A leucine on one helix of YdfA, the bacterial protein targeted here, lay against side chains from every heavy-chain complementarity-determining region (CDR) of the starting antibody Fv. Everything said below about structure and binding came from computational prediction, not from measurement.

Target sequence: MDEERVFSLSYEQLTRFAERRIRECNLDSQGAIYLCESAKAGAVLIFWHELAINGYASMNAIKRQELIDADFQRLRKLIWPEDDR

Starting Fv sequences: VH: EVQLQESGPSLVKPSQTLSLTCSVTGDSFEFNVWSWIRKFPGNKLEYMGYIFYNDKTEYHPSLKSRISITRDTSKNQHYLQLSSVTTEDTATYYCANFLLGYWGEGTLVTVSA VL: DIVLTQSPATLSVTPGDSVSLSCRASQSVSSYLHWYQQKSHESPRLLIKYATTLESGIPSRFSGSGSGTDFTLSINSVETEDFGMYFCQQLGGDPVTFGGGTKLEIK

Backbone model:
Amino acid sequence: MDEERVFSLSYEQLTRFAERRIRECNLDSQGAIYLCESAKAGAVLIFWHELAINGYASMNAIKRQELIDADFQRLRKLIWPEDDR
Amino acid sequence: EVQLQESGPSLVKPSQTLSLTCSVTGDSFEFNVWSWIRKFPGNKLEYMGYIFYNDKTEYHPSLKSRISITRDTSKNQHYLQLSSVTTEDTATYYCANFLLGYWGEGTLVTVSA
Amino acid sequence: DIVLTQSPATLSVTPGDSVSLSCRASQSVSSYLHWYQQKSHESPRLLIKYATTLESGIPSRFSGSGSGTDFTLSINSVETEDFGMYFCQQLGGDPVTFGGGTKLEIK
């Protein structure tokens, strides 16, 4: 019987890795380049969110969900600012 | 799986406005960017423009005076309007996402009297 | 506008041959260049993104190389389903533009 291999990262490590990859994208660009770069960063954000909501579906769910929601909004605004794009 | 489908008239008279709808299924991501592309007889492709997540648009300069791209997020649709058409606007029109990894089937629009 | 010149315009080959298709940009587009395939009566299909990255689901016989102004799409051992049109597209400058295409046809 095969078991899934388990590895671990803290939520903070996972979030720092995602933020680093998002900030490495050229999000200060314009036009088609910004379109390409924001797509790359958006893929990182979507993947981070999937891992975050599934990575600790145990204890203290309300508090963790508030944290995930806050980090999601913060990271999203790095990619898609509300006023300038 | 994301699917796109163009709809609208296949025949438009010169000087009229060409109007097309793109319906998108299988995608709820609010920051998607949607594009319109056309293919002329002779296999020439033209990127017409796109609409950003915040409703800002970018258009090909040659079309800027005649083109409008809009969307309705509640219906998951986006729209192309091209005014003052001539026979040179005869083409197959495609909608697609911003990376053009998802394309609609295309719809042939003929402009003739 | 950035002009993309694809060569050759038509390439006639026998299945099993390996081929290279060229796309040259009139100015640098860095790596913001994509390759598409379009078969008769079908929508274009993305093959290669950002000059070298194979799109998910595309056979590994396709590969892309180049940066700046000179780009190549390679097909190792052409199969019968590979015949059709191939287009390059640049996103490194506005407006976004496409090349004129290369027709890959059976000899």
């Amino acid at each position: 019987m095969d078991e899934e291999r388990v590895f671990s990262l803290s939520y903070e490590q996972l979030t720092r890795f995602a933020e680093r990859r998002i900030r490495e994208c050229n999000l200060d660009s314009q036009g088609a380049i910004y379109l390409c770069e924001s797509a790359k960063a958006g893929a990182v954000l979507i993947f981070w969110h999937e891992l975050a909501i599934n990575g600790y579906a145990s204890m203290n769910a309300i508090k963790r969900q508030e944290l995930i929601d806050a980090d999601f909004q913060r990271l999203r605004k790095l990619i898609w600012p509300e006023d300038d794009r | 799986e994301v699917q796109l489908q163009e709809s609208g008239p296949s025949l438009v008279k010169p000087s009229q406005t060409l109007s097309l709808t793109c319906s998108v299924t299988g995608d709820s991501f609010e920051f998607n960017v949607w594009s319109w592309i056309r293919k002329f007889p002779g296999n020439k492709l033209e990127y017409m423009g796109y609409i950003f997540y915040n409703d800002k648009t970018e258009y090909h300069p040659s079309l800027k005076s005649r083109i409008s791209i809009t969307r309705d997020t509640s219906k998951n649709q986006h729209y192309l309007q091209l005014s003052s058409v001539t026979t040179e606007d005869t083409a197959t029109y495609y909608c697609a996402n911003f990376l053009l990894g998802y394309w609609g089937e295309g719809t042939l629009v003929t402009v003739s009297a | 506008d950035i002009v993309l010149t694809q060569s050759p315009a038509t390439l006639s080959v026998t299945p099993g041959d390996s081929v290279s298709l060229s796309c040259r940009a009139s100015q640098s587009v860095s790596s913001y260049l994509h390759w598409y395939q379009q078969k008769s009566h079908e929508s274009p299909r993305l093959l290669i993104k950002y000059a070298t990255t194979l799109e998910s689901g595309i056979p590994s016989r396709f590969s892309g190389s180049g940066s700046g102004t000179d780009f190549t799409l390679s097909i190792n051992s052409v199969e019968t389903e590979d015949f059709g049109m191939y287009f390059c597209q640049q996103l490194g400058g506005d407006p976004v533009t496409f090349g004129g295409g290369t027709k890959l046809e059976i000899k």

Antibody residues carry the prefix H: (heavy chain) or L: (light chain) and are numbered sequentially along each chain, while target residues have no prefix. The leucine, Leu35, was met by H:Val33, H:Tyr50 and H:Phe98, and the light chain covered neighbouring residues from Ala32 to Lys40. The heavy chain also reached a second patch, formed by Ile46, Arg76 and a C-terminal loop containing Trp80. Each variant was compared with the parent sequence, meaning the best design up to that point.

The mutation L:p.Tyr32Phe, in CDR-L1, was expected to hurt binding severely. The tyrosine had rested against Ile33, Cys36 and Glu37 and formed a hydrogen bond with Glu37, whereas the phenylalanine variant could not be placed reliably on the target. Because only the hydroxyl was removed, the bond to Glu37 was probably an important anchor.

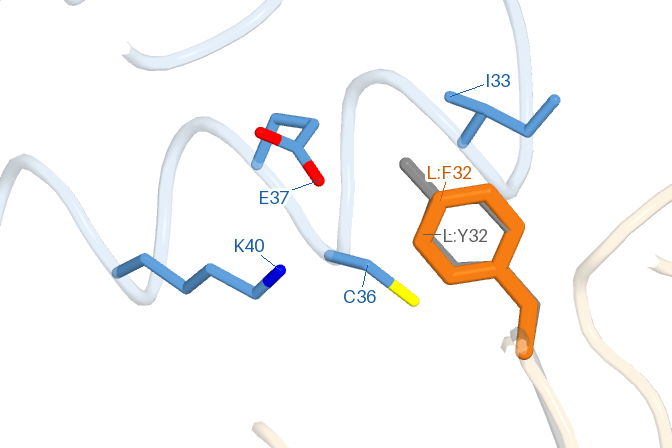
L:p.Tyr32Phe is overlaid on the parent's pose near Ile33, Cys36, Glu37 and Lys40, with the old side chain in gray, the new one in orange and target residues in blue. Only one of the repeated predictions is pictured each time, with dashes for its possible hydrogen bonds; the text follows the consensus of the predictions, so the two can differ.

In CDR-H3, H:p.Phe98Leu was also expected to hurt greatly. The phenylalanine had lain against Leu35, and with leucine in its place the binding mode became uncertain. Leucine is hydrophobic too, but it may have lacked the broad, flat face needed to cover this part of the helix.

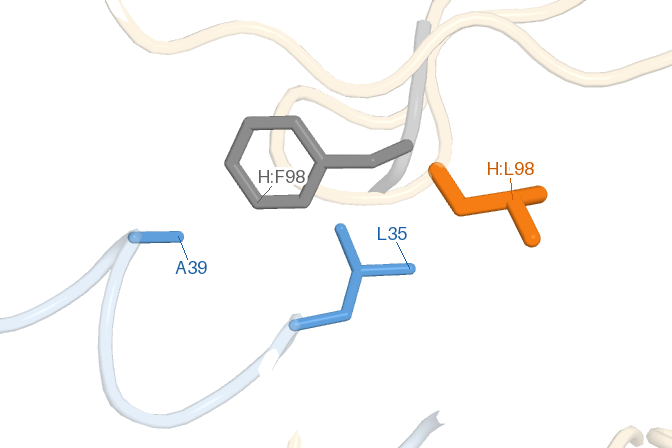
H:p.Phe98Leu is superimposed on the parent's pose beside Leu35 and Ala39.

The prediction for H:p.Lys56His, in CDR-H2, was that it would hurt. The lysine had made no consistent contact with the target, and the histidine variant gave no dependable model of the complex, so the contacts offered no explanation. Losing a positive charge near the target's acidic C-terminal loop was one possible cause.

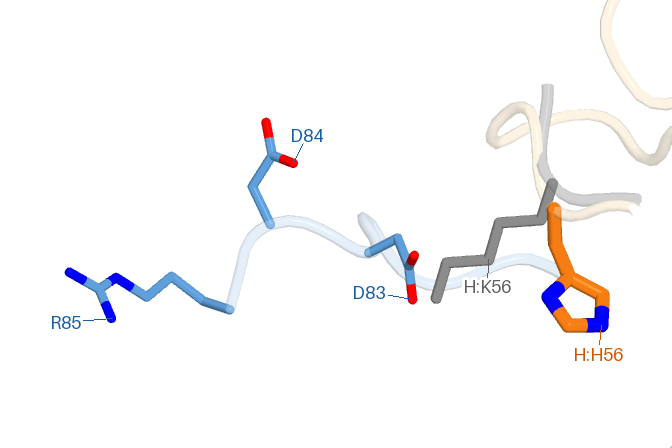
H:p.Lys56His is shown with Asp83, Asp84 and Arg85.

Nearby in the same CDR, H:p.Asn54Leu was likewise expected to hurt. The asparagine had no persistent partner on the target, and the leucine left the placement of the Fv unresolved. No specific lost contact accounted for this, although a nonpolar side chain may have been a poor match for the charged residues nearby.

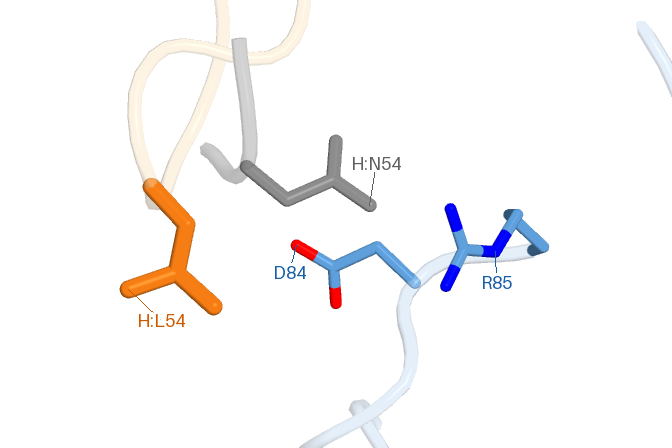
H:p.Asn54Leu is shown with Asp84 and Arg85.

A second substitution at the CDR-H3 phenylalanine, H:p.Phe98Met, was predicted to hurt badly. The parent's contact with Leu35 again gave way to an uncertain complex. Neither branched leucine nor flexible methionine had stood in for the ring, which suggested that aromatic shape and rigidity mattered here beyond hydrophobicity alone.

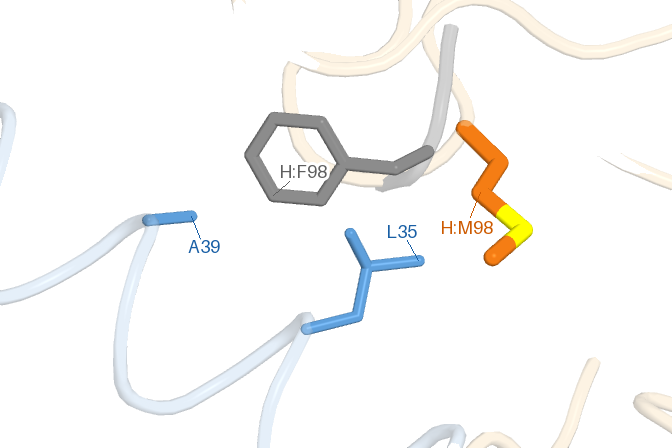
H:p.Phe98Met is shown beside Leu35 and Ala39.

In CDR-H1, H:p.Phe31Tyr was expected to help, and it was carried into the parent sequence. The phenylalanine had nestled against Arg76 and Trp80, and the tyrosine kept that packing while adding a hydrogen bond to Arg76. An aromatic ring suits the flat groups of tryptophan and arginine, and the added hydroxyl presumably supplied a polar partner for the arginine without disturbing the fit.

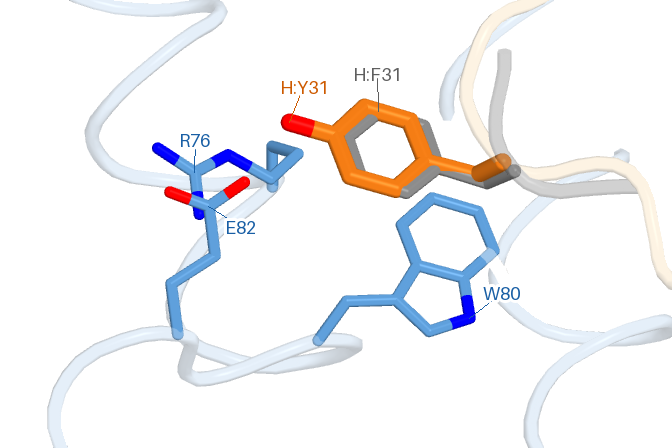
H:p.Phe31Tyr is shown with Arg76, Trp80 and Glu82.

On this new background, H:p.Asn54Arg was predicted to help and was retained as well. The asparagine had only grazed Arg85, whereas the arginine lay along Glu82. Elsewhere, L:Asp94 gained contact with Gly31, H:Leu99 lost contact with Ala39, and L:Tyr50 lost a hydrogen bond to the Cys36 backbone. A long, positively charged side chain plausibly suited the acidic run from Glu82 to Asp84 in a way that neither asparagine nor leucine could.

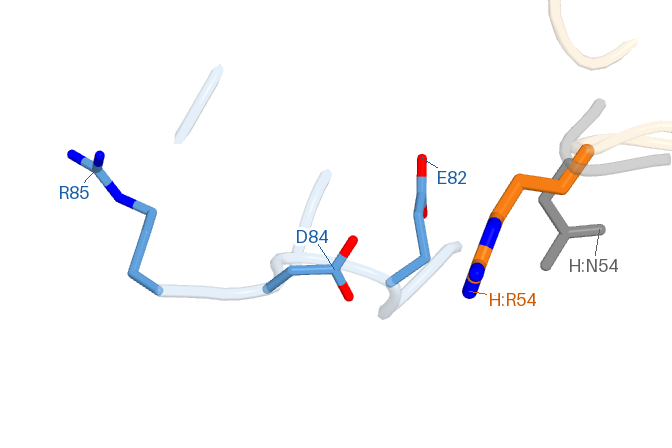
H:p.Asn54Arg is shown with Glu82, Asp84 and Arg85.

The CDR-L2 mutation L:p.Tyr50Leu was expected to hurt. The tyrosine had spanned Cys36 and Lys40, which lie about one helical turn apart, but the leucine touched only Lys40. The smaller side chain apparently could not cover both, leaving less of the helix in contact with the light chain.

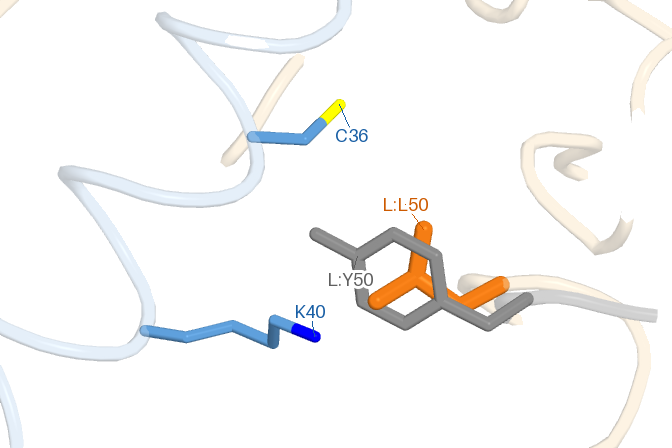
L:p.Tyr50Leu is shown beside Cys36 and Lys40.

Back in CDR-L1, L:p.Tyr32His was predicted to hurt severely. The parent's tyrosine had packed against Ile33 and Cys36 while bonding to Glu37, and with histidine no trustworthy binding mode emerged. Histidine is aromatic and can donate a hydrogen bond, but its shorter reach may have kept it from bridging the same residues.

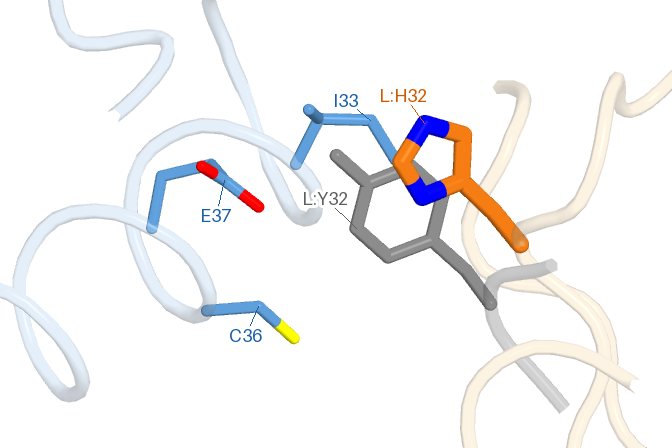
L:p.Tyr32His is shown with Ile33, Cys36 and Glu37.

With L:p.Tyr50Gly, binding was expected to be hurt by a wide margin. Glycine kept no lasting hold on either Cys36 or Lys40, and L:Asp94 also lost its contact with Gly31. The progression from tyrosine through leucine to glycine suggested that the predicted penalty grew as coverage of the helix shrank, although added backbone flexibility could also have contributed.

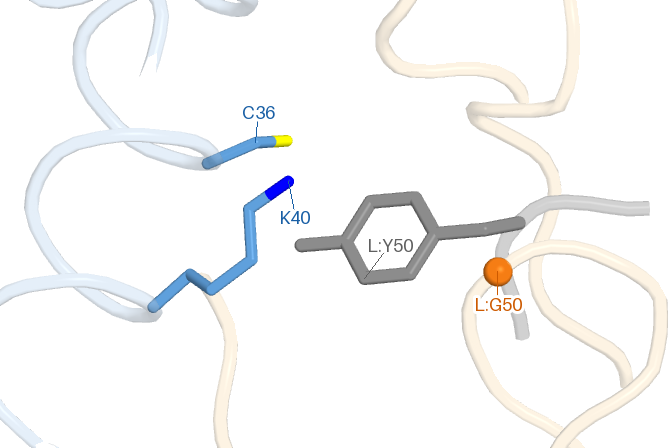
L:p.Tyr50Gly is shown beside Cys36 and Lys40.

The variant carrying L:p.Tyr32Met was expected to hurt binding greatly. In place of the tyrosine's contacts with Ile33, Cys36 and Glu37, there was no well-defined arrangement of the partners. Methionine offers length and nonpolar surface, but it has neither a ring nor a donor for the glutamate, and so probably could not serve as the same anchor.

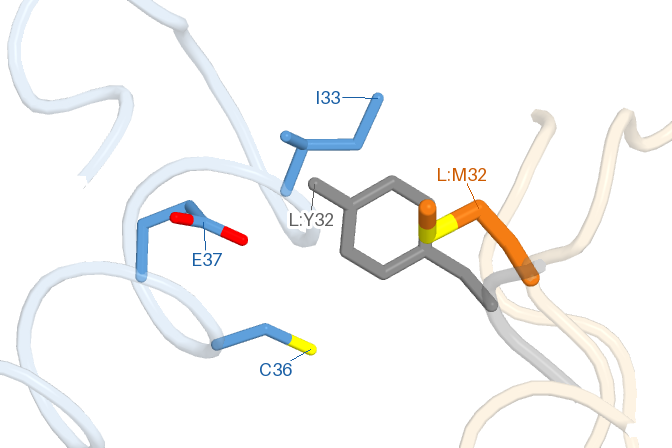
L:p.Tyr32Met is laid over the parent's pose near Ile33, Cys36 and Glu37.

In CDR-H1, the conservative change H:p.Val33Ile was predicted to hurt considerably. Both valine and isoleucine touched Leu35, and the variant even gained contacts between H:Phe52 and Trp80 and between H:Leu99 and Ala39. The contacts therefore did not explain the result. The extra carbon may have crowded the already enclosed space around Leu35.

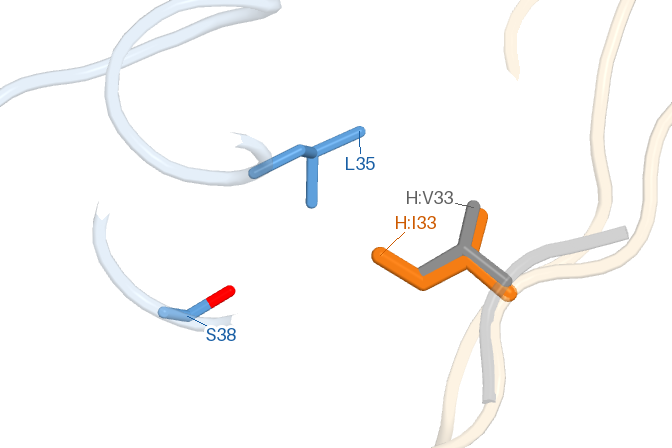
H:p.Val33Ile is shown beside Leu35 and Ser38.

The mutation L:p.Gly92Asn, in CDR-L3, was also expected to hurt severely. The glycine had merely brushed Ile33, yet the asparagine variant could not be positioned with any certainty. So slight a contact was unlikely to be the reason. There may have been no room for a side chain, or the loop may have needed a backbone conformation that favors glycine.

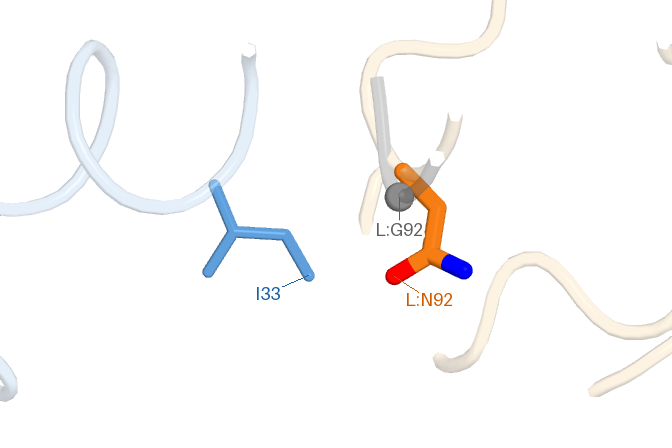
L:p.Gly92Asn is shown next to Ile33.

In CDR-H3, H:p.Leu99Val was expected to help, and this variant became the parent sequence. The leucine had by then been resting on Cys36, whereas the valine touched both Leu35 and Cys36. A shorter side chain thus met more of the helix, possibly because its compact, β-branched shape let the loop settle more snugly against the target.

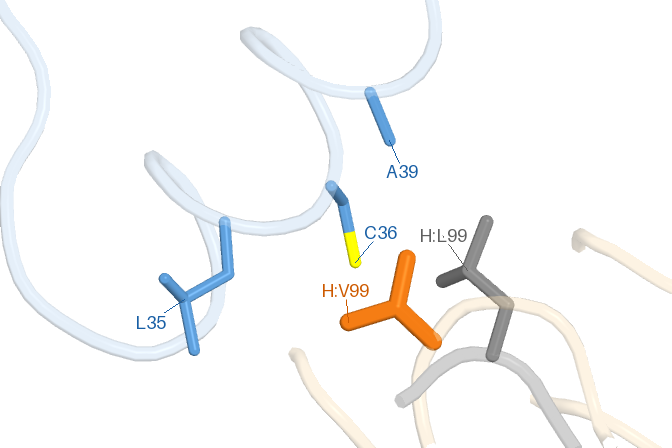
H:p.Leu99Val is shown with Leu35, Cys36 and Ala39.

The CDR-H2 mutation H:p.Tyr50His was predicted to make no appreciable difference and was not kept. Histidine lay against Leu35 as tyrosine had, although H:Val33 lost its own contact with that residue. The tyrosine's initial hydrogen bond to the Ala32 backbone was already absent in the parent, which may explain why a smaller ring sufficed.

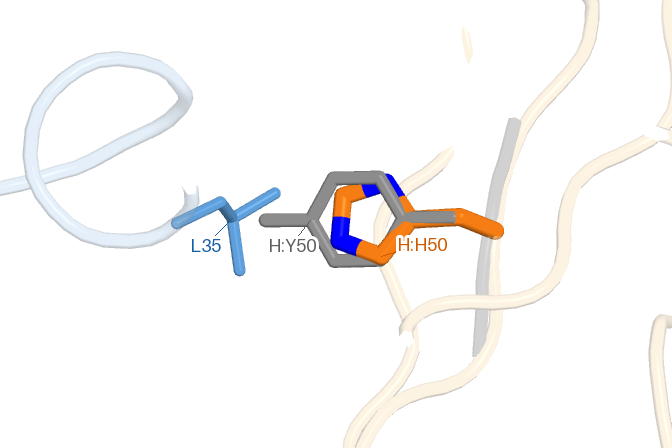
H:p.Tyr50His is shown beside Leu35.

Returning to CDR-H1, H:p.Tyr31Ile was expected to hurt. The tyrosine's packing against Arg76 and Trp80 and its hydrogen bond to Arg76 disappeared, and the isoleucine found no stable partner. H:Phe29 also came away from Trp80. A new salt bridge between H:Arg54 and Asp84 evidently did not compensate, suggesting that this patch relied on aromatic packing, which was best supplied by tyrosine.

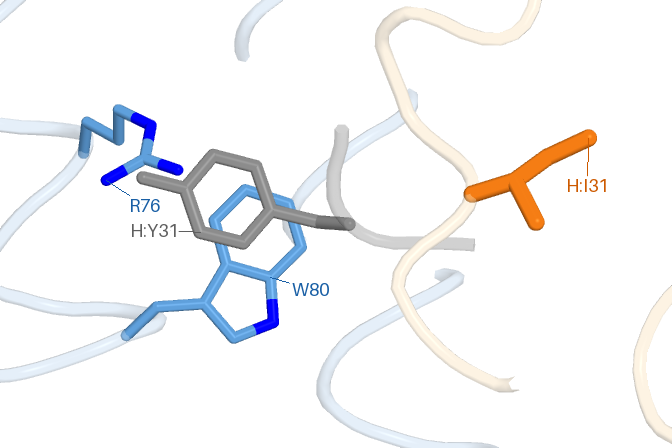
H:p.Tyr31Ile is shown with Arg76 and Trp80.

For L:p.Tyr32Val, the expectation was that binding would be hurt badly. The tyrosine's hold on Ile33, Cys36 and Glu37 was replaced by a complex that could not be modelled reliably. Valine is short and nonpolar, and together with the phenylalanine, histidine and methionine results it suggested that this position needed a ring and a far-reaching hydrogen-bond donor in the same side chain.

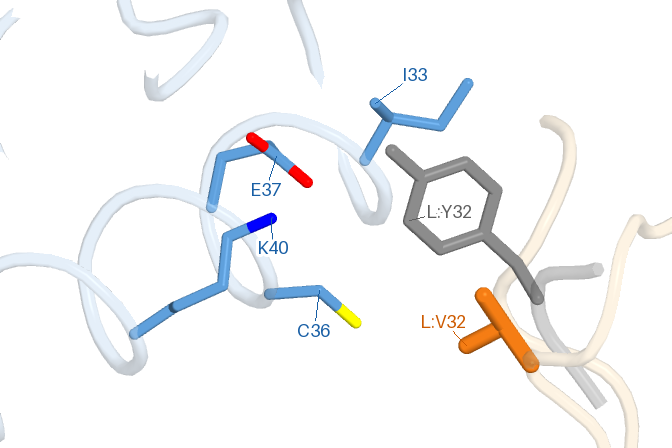
L:p.Tyr32Val is shown with Ile33, Cys36, Glu37 and Lys40.

The best design overall combined H:p.Phe31Tyr, H:p.Asn54Arg and H:p.Leu99Val with an unchanged light chain. It was predicted to bind far better than the starting Fv, and its interface was modelled with confidence. In that model, H:Arg54 also formed a hydrogen bond with the Glu82 backbone, H:Lys56 lay against Asp84, and H:Phe52 touched both Tyr34 and Leu35.

Final Fv sequences: VH: EVQLQESGPSLVKPSQTLSLTCSVTGDSFEYNVWSWIRKFPGNKLEYMGYIFYRDKTEYHPSLKSRISITRDTSKNQHYLQLSSVTTEDTATYYCANFVLGYWGEGTLVTVSA VL: DIVLTQSPATLSVTPGDSVSLSCRASQSVSSYLHWYQQKSHESPRLLIKYATTLESGIPSRFSGSGSGTDFTLSINSVETEDFGMYFCQQLGGDPVTFGGGTKLEIK

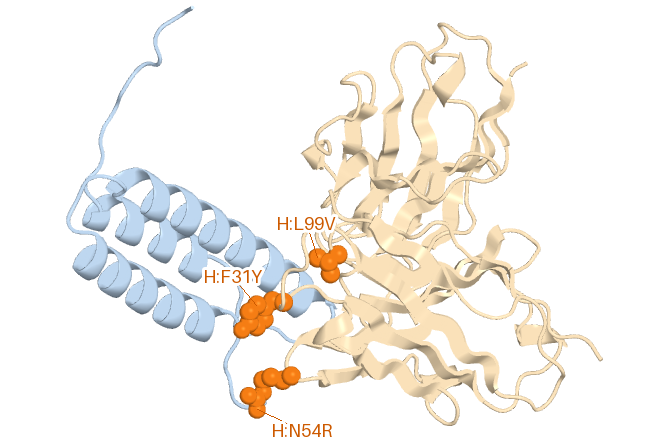
The whole final complex is shown with the target in pale blue, the Fv in pale orange and the side chains that differ from the start as orange spheres.

Taken together, the predictions favored a binder that enclosed Leu35 with aromatic and compact nonpolar side chains: phenylalanine at H:98, valine at H:33 and H:99, and either tyrosine or histidine at H:50. Along the rest of that helix, they favored tyrosine at L:32 to cover Ile33 and Cys36 while bonding to Glu37, a large ring at L:50 to span Cys36 and Lys40, and glycine at L:92. At the second patch, the preferred residues were tyrosine at H:31 against Arg76 and Trp80, and arginine at H:54 and lysine at H:56 facing the acidic loop. H:Phe29, H:Phe52, H:Tyr53, L:Leu91 and L:Asp94 also contributed contacts, but their requirements were not tested. The changes that the predictions argued against were replacing L:Tyr32, exchanging the rings at H:31, H:98 or L:50 for non-aromatic residues, adding bulk at H:33 or L:92, and placing leucine or histidine, at H:54 and H:56 respectively, beside the target's charged C-terminus.